User: The target is a hydrogenase maturation protease from Thermofilum: MPRAVIIGLGNRLAGDDAFGVLAAEALRECGAPAETVELEVFEAVELLRGAEKAIVVDVVSTEWGNLGEVVALEVLFENIDAEIFRGLWAHRVTPVQLLATAWGVGAFRGKAWVVGVVSDQLEFLSSVSQRTASSFRKVCEVISGLLPELHVDCSCAEKEFSRKLAQPLL
The starting design is a 76-residue minibinder: PLTPEKLEKVKKAAKKESKGDPELKKIFDELIKLGENYLKTGEIDFDALFKLGKAMPNKDDKDQKAFYDLVKELFM

In silico complex, binder last:
Amino acid sequence: MPRAVIIGLGNRLAGDDAFGVLAAEALRECGAPAETVELEVFEAVELLRGAEKAIVVDVVSTEWGNLGEVVALEVLFENIDAEIFRGLWAHRVTPVQLLATAWGVGAFRGKAWVVGVVSDQLEFLSSVSQRTASSFRKVCEVISGLLPELHVDCSCAEKEFSRKLAQPLL
Amino acid sequence: PLTPEKLEKVKKAAKKESKGDPELKKIFDELIKLGENYLKTGEIDFDALFKLGKAMPNKDDKDQKAFYDLVKELFM
């Protein structure tokens, strides 16, 4: 029985860095197998254990594209250089570092993608920018295309995501 | 966190789970060295851990589970 998991990665209190977490919560409320990870790489390893497909949803740097752009990248674990772990102790775990850790410890051997929104707005105690928030529907549609077996309800998820954006940070 | 006592338990489990398999024993011995360094320094060498996982033969669910369980005991 194939299992798929969606992981929303980020920090609720750091502007656009909250996007992945809020996206995963919205998807979960609409029946998708979505979980949130904010800081702990080994927490994510247990969520990925035995999964056949995984998507990590996050914001990504401008190295990946233009601001607000939705990008999807398949992670090819056999091609990963261990140098990707540079800076792990100093910065929040990246989507590739998270997936590579799960793969490296033998918990995950499936197919994985990063689905990201390009952002540079990570200010502490700010909310998700309108540009990044407006990309949620496309993020959901990309997830639905990669994991069609989940039958993701993007109309439901977009509604729930909008509600979460309206809530106060604190 | 890892203690000297827990490390000794993990060493015994690693020896048991790699018995009769020299290639697996080599990997588990290196994993124990990562645990020893973690006990001494408080830091996990993630690139070395990734390389060990990449070197694991994936043909036997028992061996993969043993590797993961040892990692859990050392670092999680």
């Amino acid at each position: 029985m194939p299992r798929a998991v969606i992981i929303g990665l980020g920090n609720r209190l750091a502007g656009d860095d909250a996007f992945g977490v809020l996206a995963a919560e919205a998807l979960r409320e609409c029946g998708a197998p979505a979980e949130t990870v904010e800081l702990e790489v080994f927490e994510a390893v247990e969520l990925l254990r035995g999964a056949e497909k995984a998507i990590v949803v996050d914001v990504v740097s401008t190295e990946w594209g233009n601001l607000g752009e939705v990008v999807a990248l398949e992670v090819l674990f056999e091609n990963i250089d261990a140098e990707i772990f540079r800076g792990l102790w100093a910065h929040r775990v990246t989507p590739v570092q998270l997936l590579a850790t799960a793969w490296g410890v033998g918990a995950f051997r499936g197919k994985a993608w990063v689905v990201g929104v390009v952002s540079d707005q990570l200010e502490f105690l700010s909310s998700v920018s309108q540009r990044t928030a407006s990309s949620f529907r496309k993020v959901c549609e990309v997830i639905s295309g990669l994991l069609p077996e989940l039958h993701v309800d993007c109309s439901c998820a977009e509604k729930e995501f909008s509600r979460k954006l309206a809530q106060p940070l604190l | 966190p890892l203690t000297p006592e827990k490390l000794e338990k993990v060493k015994k489990a690693a020896k048991k789970e790699s018995k009769g398999d020299p290639e697996l024993k080599k990997i588990f011995d290196e994993l124990i060295k990562l645990g020893e360094n973690y006990l001494k320094t408080g830091e996990i060498d993630f690139d070395a851990l990734f390389k060990l996982g990449k070197a694991m033969p994936n043909k036997d669910d028992k061996d993969q589970k043993a590797f993961y369980d040892l990692v859990k005991e050392l670092f999680m």
Where do they meet?

Expert: The binder's third and fourth helices, with adjoining loops, cover a largely hydrophobic patch that includes target F42, F85, L88, W89, W103 and V105. Charged target residues such as E46, E78, R86 and R109 lie around it. Every structure and outcome here is a computed prediction, with no measured affinity behind it. Each candidate is compared with the reference, the best design so far.

User: What comes of swapping E to P at position 43 and K to E at position 65?

Expert: The candidate underperforms in silico and has no reliable pose. Binder E43 only grazes target W89, and binder K65 makes no lasting contact, so lost contacts explain little. Proline may constrain the loop, or the charge reversal may be unfavorable.

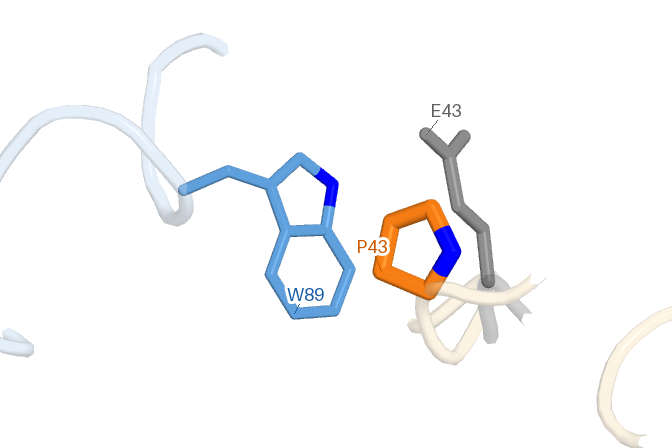
E to P at binder position 43 is shown near target W89, with the old side chain gray, the new one orange and target residues blue. Here and below, any dashes link polar atoms that lie close in one sampled model; the discussion ignores those that don't recur across predictions.

User: And G to L at position 53 with Q to R at position 64?

Expert: Predicted binding is far worse, and the binder cannot be placed with confidence. Binder G53 skims target G104 and R109, where leucine may not fit. Binder Q64 also lies by target R109, which could repel an arginine.

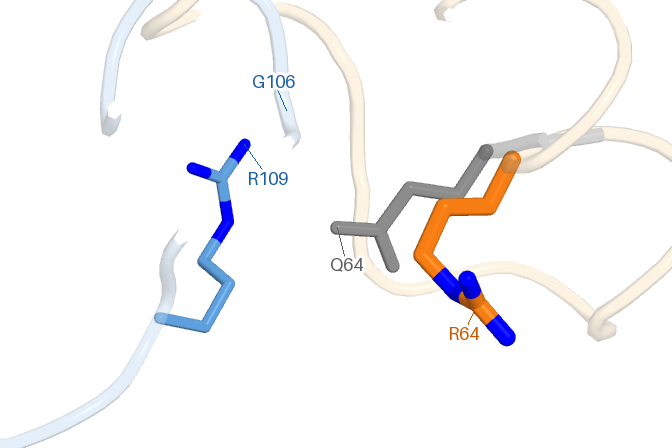
Q to R at binder position 64 is shown with target G106 and R109, the candidate overlaid on the reference's pose.

User: What about F to M at position 46, D to E at position 47 and P to Y at position 57?

Expert: This candidate outperforms in silico and becomes the reference. Binder M46 keeps the contacts with target F42, F85, L88 and T101, though not V41 or W89. Binder E47, one carbon longer than aspartate, reaches target R86 for a salt bridge. Where proline had no stable contact, binder Y57 hydrogen-bonds to target E78 and rests against W103 and R109. The added contacts plausibly help, but no swap is tested alone.

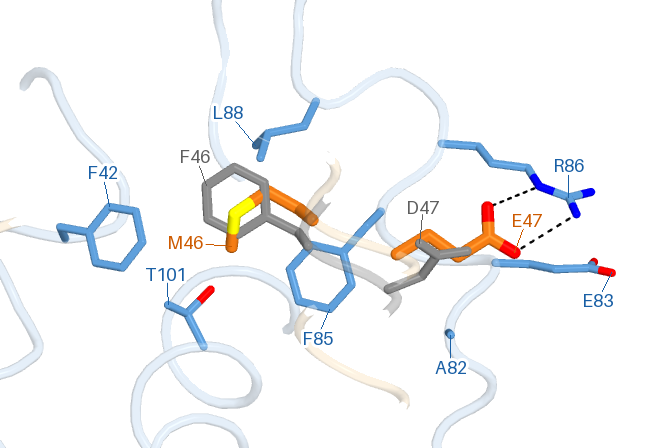
F to M at binder position 46 and D to E at position 47 appear with target F42, F85, R86 and L88.

User: How does M to F at position 46 fare with E to K at position 47?

Expert: Predicted binding is about the same, so the reference stays. Binder F46 regains target V41, while binder K47 trades the salt bridge to target R86 for one to E83. Position 47 seems able to use either charge, having a partner for each nearby.

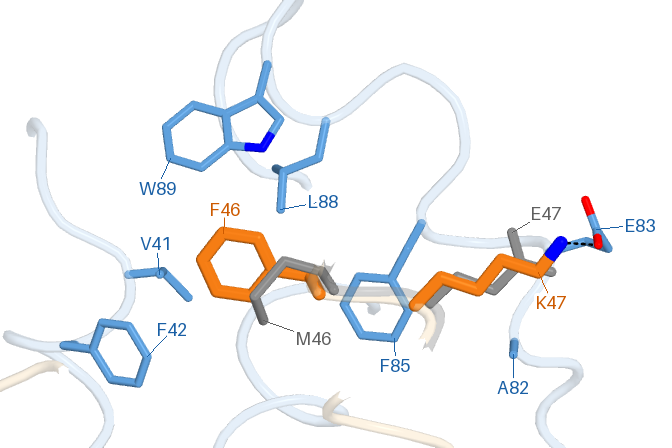
M to F at binder position 46 and E to K at position 47 appear with target V41, F42, E83 and F85.

User: Take L to F at position 49 and M to F at position 76.

Expert: That gives a much poorer predicted binder, with no dependable pose. In the reference, binder L49 just brushes target F42 and V105, and binder M76 nestles against target F42, V45 and E46. Rigid rings may be too bulky at either spot.

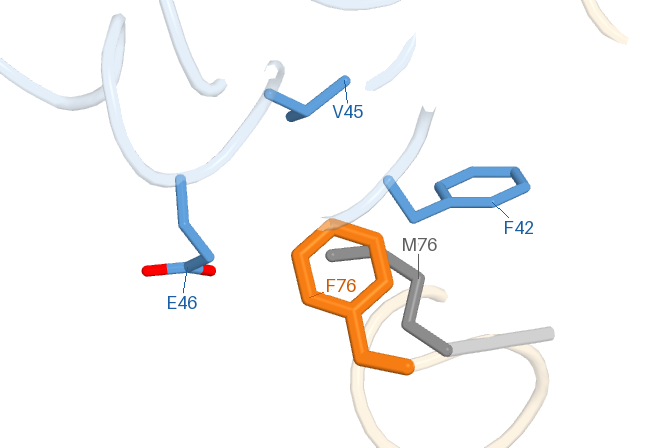
M to F at binder position 76 is shown with target F42, V45 and E46.

User: What happens with M to R at position 46 and Y to V at position 68?

Expert: It underperforms badly in silico, and its placement is uncertain. Arginine would bring a charge into the hydrophobic pocket around target F85 and L88. Valine cannot reproduce binder Y68's hydrogen bond to target E46, and is probably too short to span R49, V105 and A107.

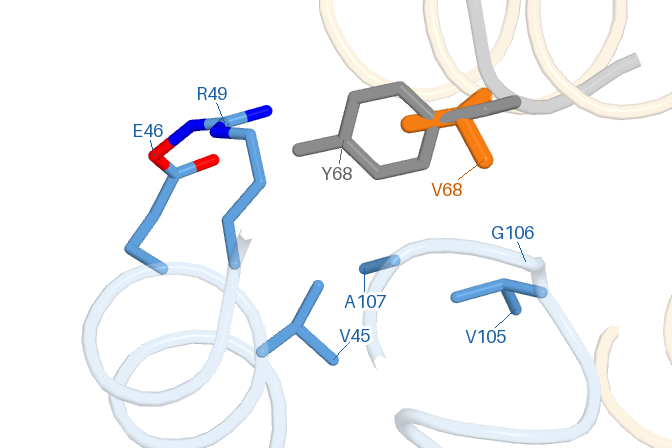
Y to V at binder position 68 is shown with target E46, R49, V105 and A107.

User: And K to F at position 51, F to L at position 67 and Y to M at position 68?

Expert: The candidate is predicted to bind far worse and finds no convincing pose. Binder K51 touches target A82 in the reference, while binder F67 and Y68 both cover target V105. Losing those two rings and the hydrogen bond to target E46 could be responsible.

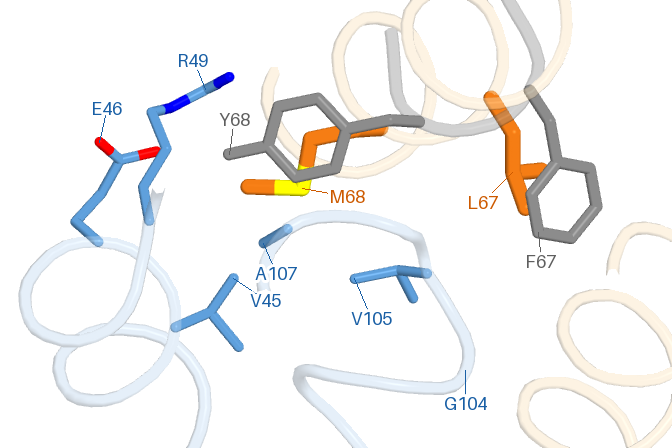
Y to M at binder position 68 and F to L at position 67 appear with target E46, R49 and V105.

User: How about G to A at position 53 with F to Q at position 67?

Expert: In silico it underperforms by a wide margin, without a trustworthy pose. Binder G53 sits by target G104, where even a methyl group might crowd the interface. Glutamine also replaces the ring lying on target V105 with a polar group, so the cause is unresolved.

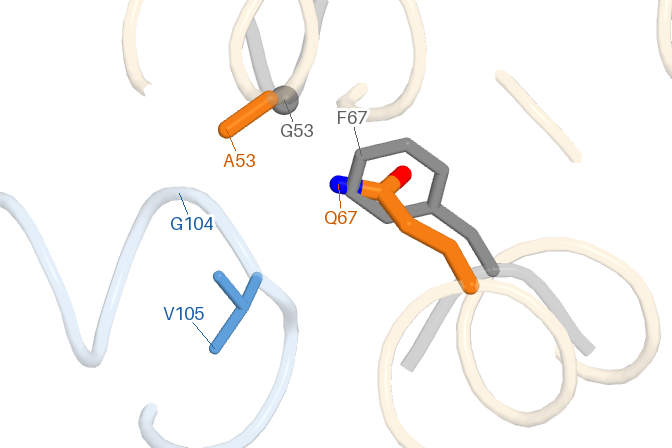
G to A at binder position 53 and F to Q at position 67 appear with target G104 and V105.

User: What of L to V at position 49, K to M at position 51 and F to R at position 67?

Expert: There is little change in predicted binding, and the reference stands. Binder V49 remains marginal, and binder M51 touches target A82 as lysine did. Binder R67 gives up the packing on target V105 but hydrogen-bonds to the backbone of G104, which may compensate. Contacts elsewhere with target F42 and R109 weaken.

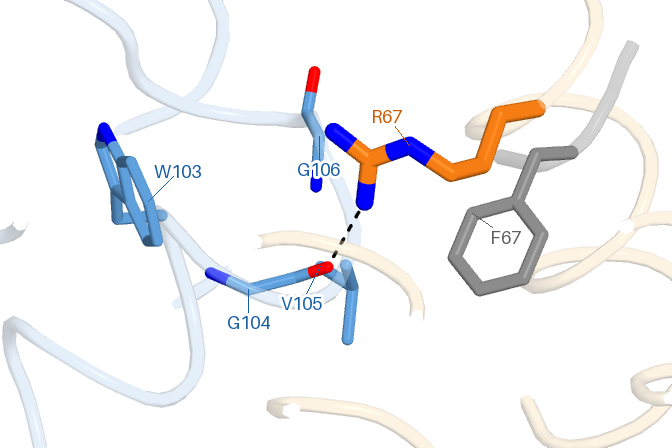
F to R at binder position 67 is shown with target W103, G104, V105 and G106.

User: Consider I to L at position 44 and E to D at position 47.

Expert: The result is a poorer predicted binder. Binder L44 still meets target F42, but the shorter binder D47 loses the salt bridge to target R86. That is a plausible cause, although other contacts shift too.

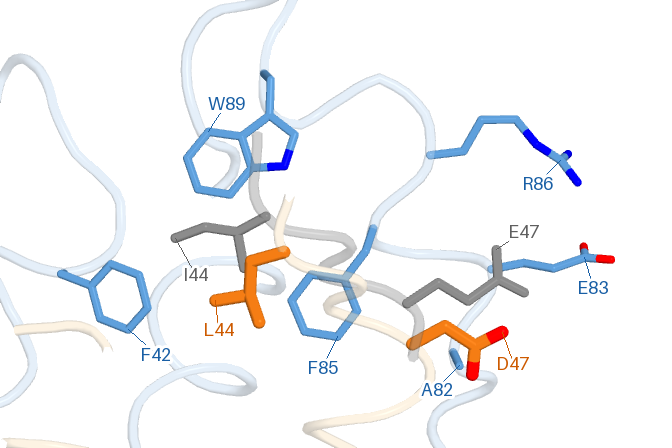
E to D at binder position 47 and I to L at position 44 appear with target F42, A82 and R86.

User: What do N to K at position 37 and F to W at position 67 do?

Expert: The candidate is predicted to bind far better and takes over as the reference. Binder W67 keeps the packing on target V105 while its ring NH hydrogen-bonds to the backbone of G104, combining what phenylalanine and arginine each offered. Binder I44 and M46 also pick up target W89, though binder F75 leaves target F42. Position 37 has no persistent target contact before or after, so tryptophan is the likelier contributor.

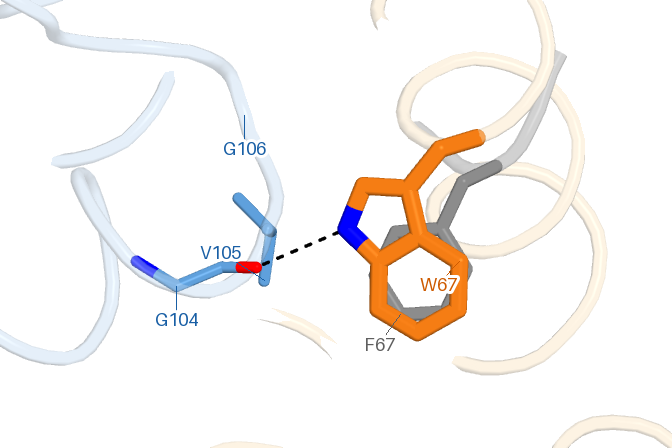
F to W at binder position 67 is shown with target G104, V105 and G106.

User: And A to E at position 48 with Q to D at position 64?

Expert: It performs about equally in silico, and neither swap is kept. Binder D64 turns a hydrogen bond with target R109 into a salt bridge, while position 48 stays out of regular contact. Binder F50 loses target G104, perhaps offsetting any gain.

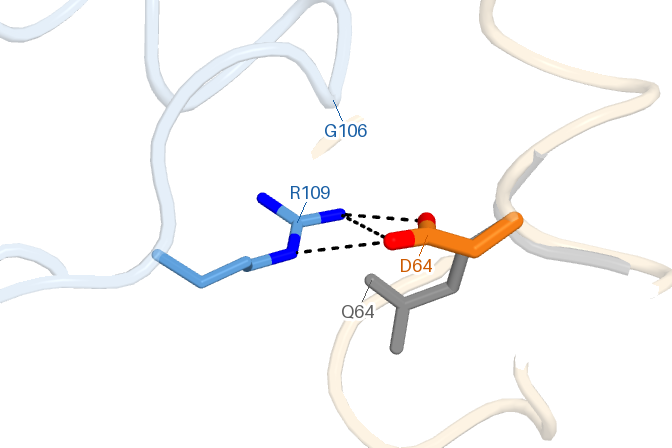
Q to D at binder position 64 is shown with target G106 and R109.

User: What if Q to D at position 64 comes with E to D at position 73?

Expert: This is a better predicted binder, and it becomes the reference. The salt bridge to target R109 forms again, binder Y68 gains target V45, and binder F75 returns to target F42. Position 73 makes no sustained target contact either way. Since D64 brought no net gain alongside binder E48, the salt bridge cannot take sole credit.

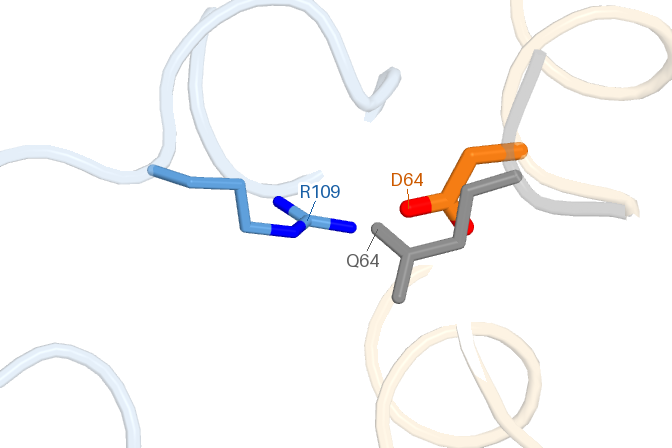
Q to D at binder position 64 is shown with target R109.

User: How do L to E at position 49, Y to H at position 57 and D to E at position 64 fare?

Expert: Predicted binding is much worse, and no clear pose emerges. Binder E49 would put a charge near hydrophobic target F42 and V105. Histidine may not reach target E78 as binder Y57 does, and the longer acid at 64 could misalign with target R109.

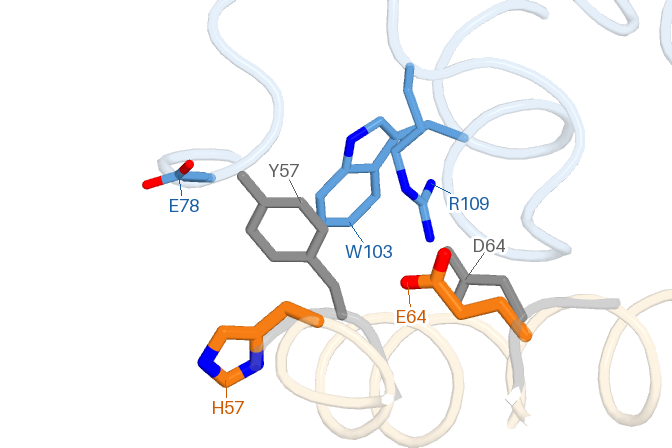
Y to H at binder position 57 and D to E at position 64 appear with target E78, W103 and R109, the candidate overlaid on the reference's pose.

User: What about D to Q at position 64 and W to Y at position 67?

Expert: The candidate strongly underperforms in silico. Binder Q64 reduces the salt bridge with target R109 to a hydrogen bond, and binder K54 and F75 lose packing on target E78 and F42, respectively. Yet binder Y67 keeps tryptophan's contacts with target G104 and V105. The smaller ring may fit less well, but the contacts don't fully explain so large a drop.

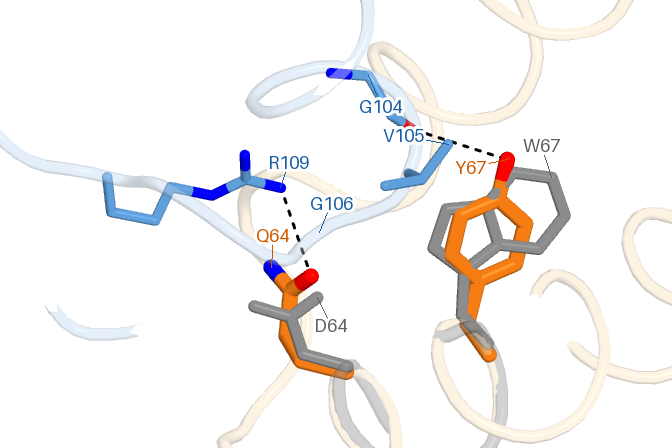
W to Y at binder position 67 and D to Q at position 64 appear with target G104, V105 and R109.

User: And I to F at position 44 with Y to F at position 68?

Expert: It is predicted to bind worse. Binder F68 keeps its packing but lacks the hydroxyl that bonds to target E46. Binder F44 lies against target W89 but loses the backbone hydrogen bond to it, and binder M46 and F75 slip off target F42. The added packing apparently cannot make up for these losses.

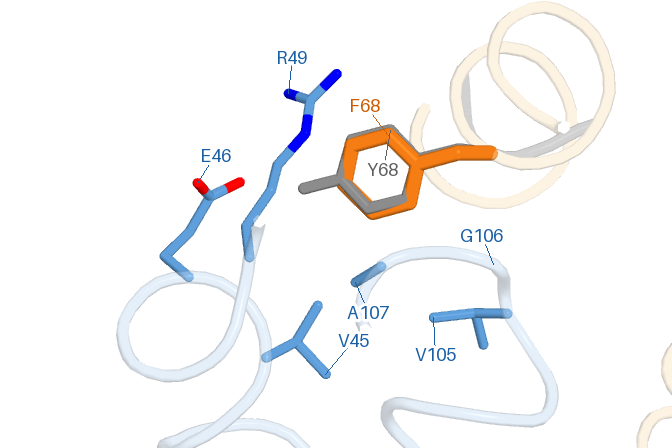
Y to F at binder position 68 is shown with target V45, E46, R49 and V105.

User: What comes of L to F at position 49 and F to S at position 50?

Expert: The candidate is a far poorer predicted binder, with its pose in doubt. Binder F50 fills a pocket lined by target I80, A82, F85, A100, W103 and G104, which small, polar serine would leave mostly empty. Phenylalanine at 49 may add crowding.

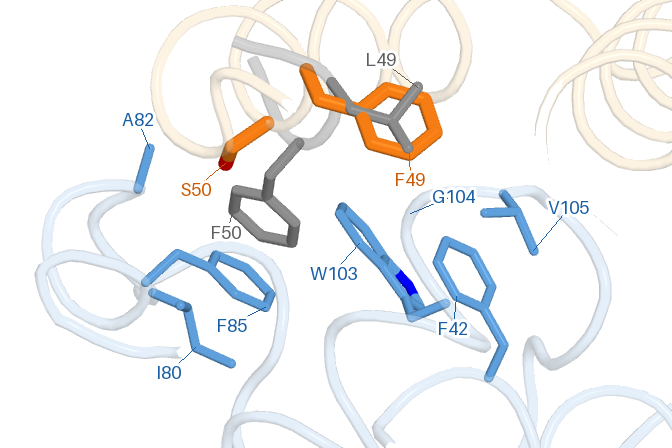
F to S at binder position 50 and L to F at position 49 appear with target F42, F85, W103 and V105, the candidate overlaid on the reference's pose.

User: Which design is best overall?

Expert: The current reference, carrying binder K37, M46, E47, Y57, D64, W67 and D73, is predicted to bind far better than the start, with a confidently modelled interface. Its sequence is: PLTPEKLEKVKKAAKKESKGDPELKKIFDELIKLGEKYLKTGEIDMEALFKLGKAMYNKDDKDDKAWYDLVKDLFM

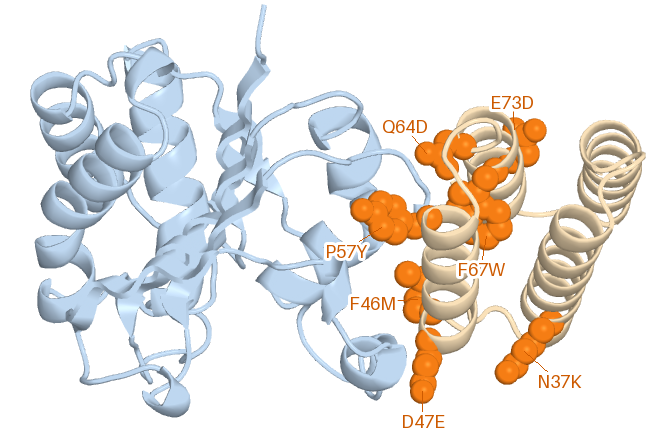
The final complex shows the target in pale blue and the binder in pale orange, with side chains that differ from the start as orange spheres.

User: So what does this target want from a binder?

Expert: The predictions favor a hydrophobic core: methionine or phenylalanine at binder position 46 against target F85 and L88, phenylalanine at 50 by target W103, and binder I44, F75 and M76 around target F42. They also favor rings that both pack and hydrogen-bond: binder Y57 to target E78, binder W67 to target G104, and binder Y68 to target E46. At the rim, they favor charges that reach a partner, with binder E47 meeting target R86, binder D64 meeting target R109, and binder K72 meeting target E46.

Because the swaps come in groups, the cautions are inferences. The predictions argue against enlarging binder G53, putting a ring or an acid at 49, burying a charge at 46, placing arginine at 64, shrinking binder F50, or removing the hydroxyl of binder Y68.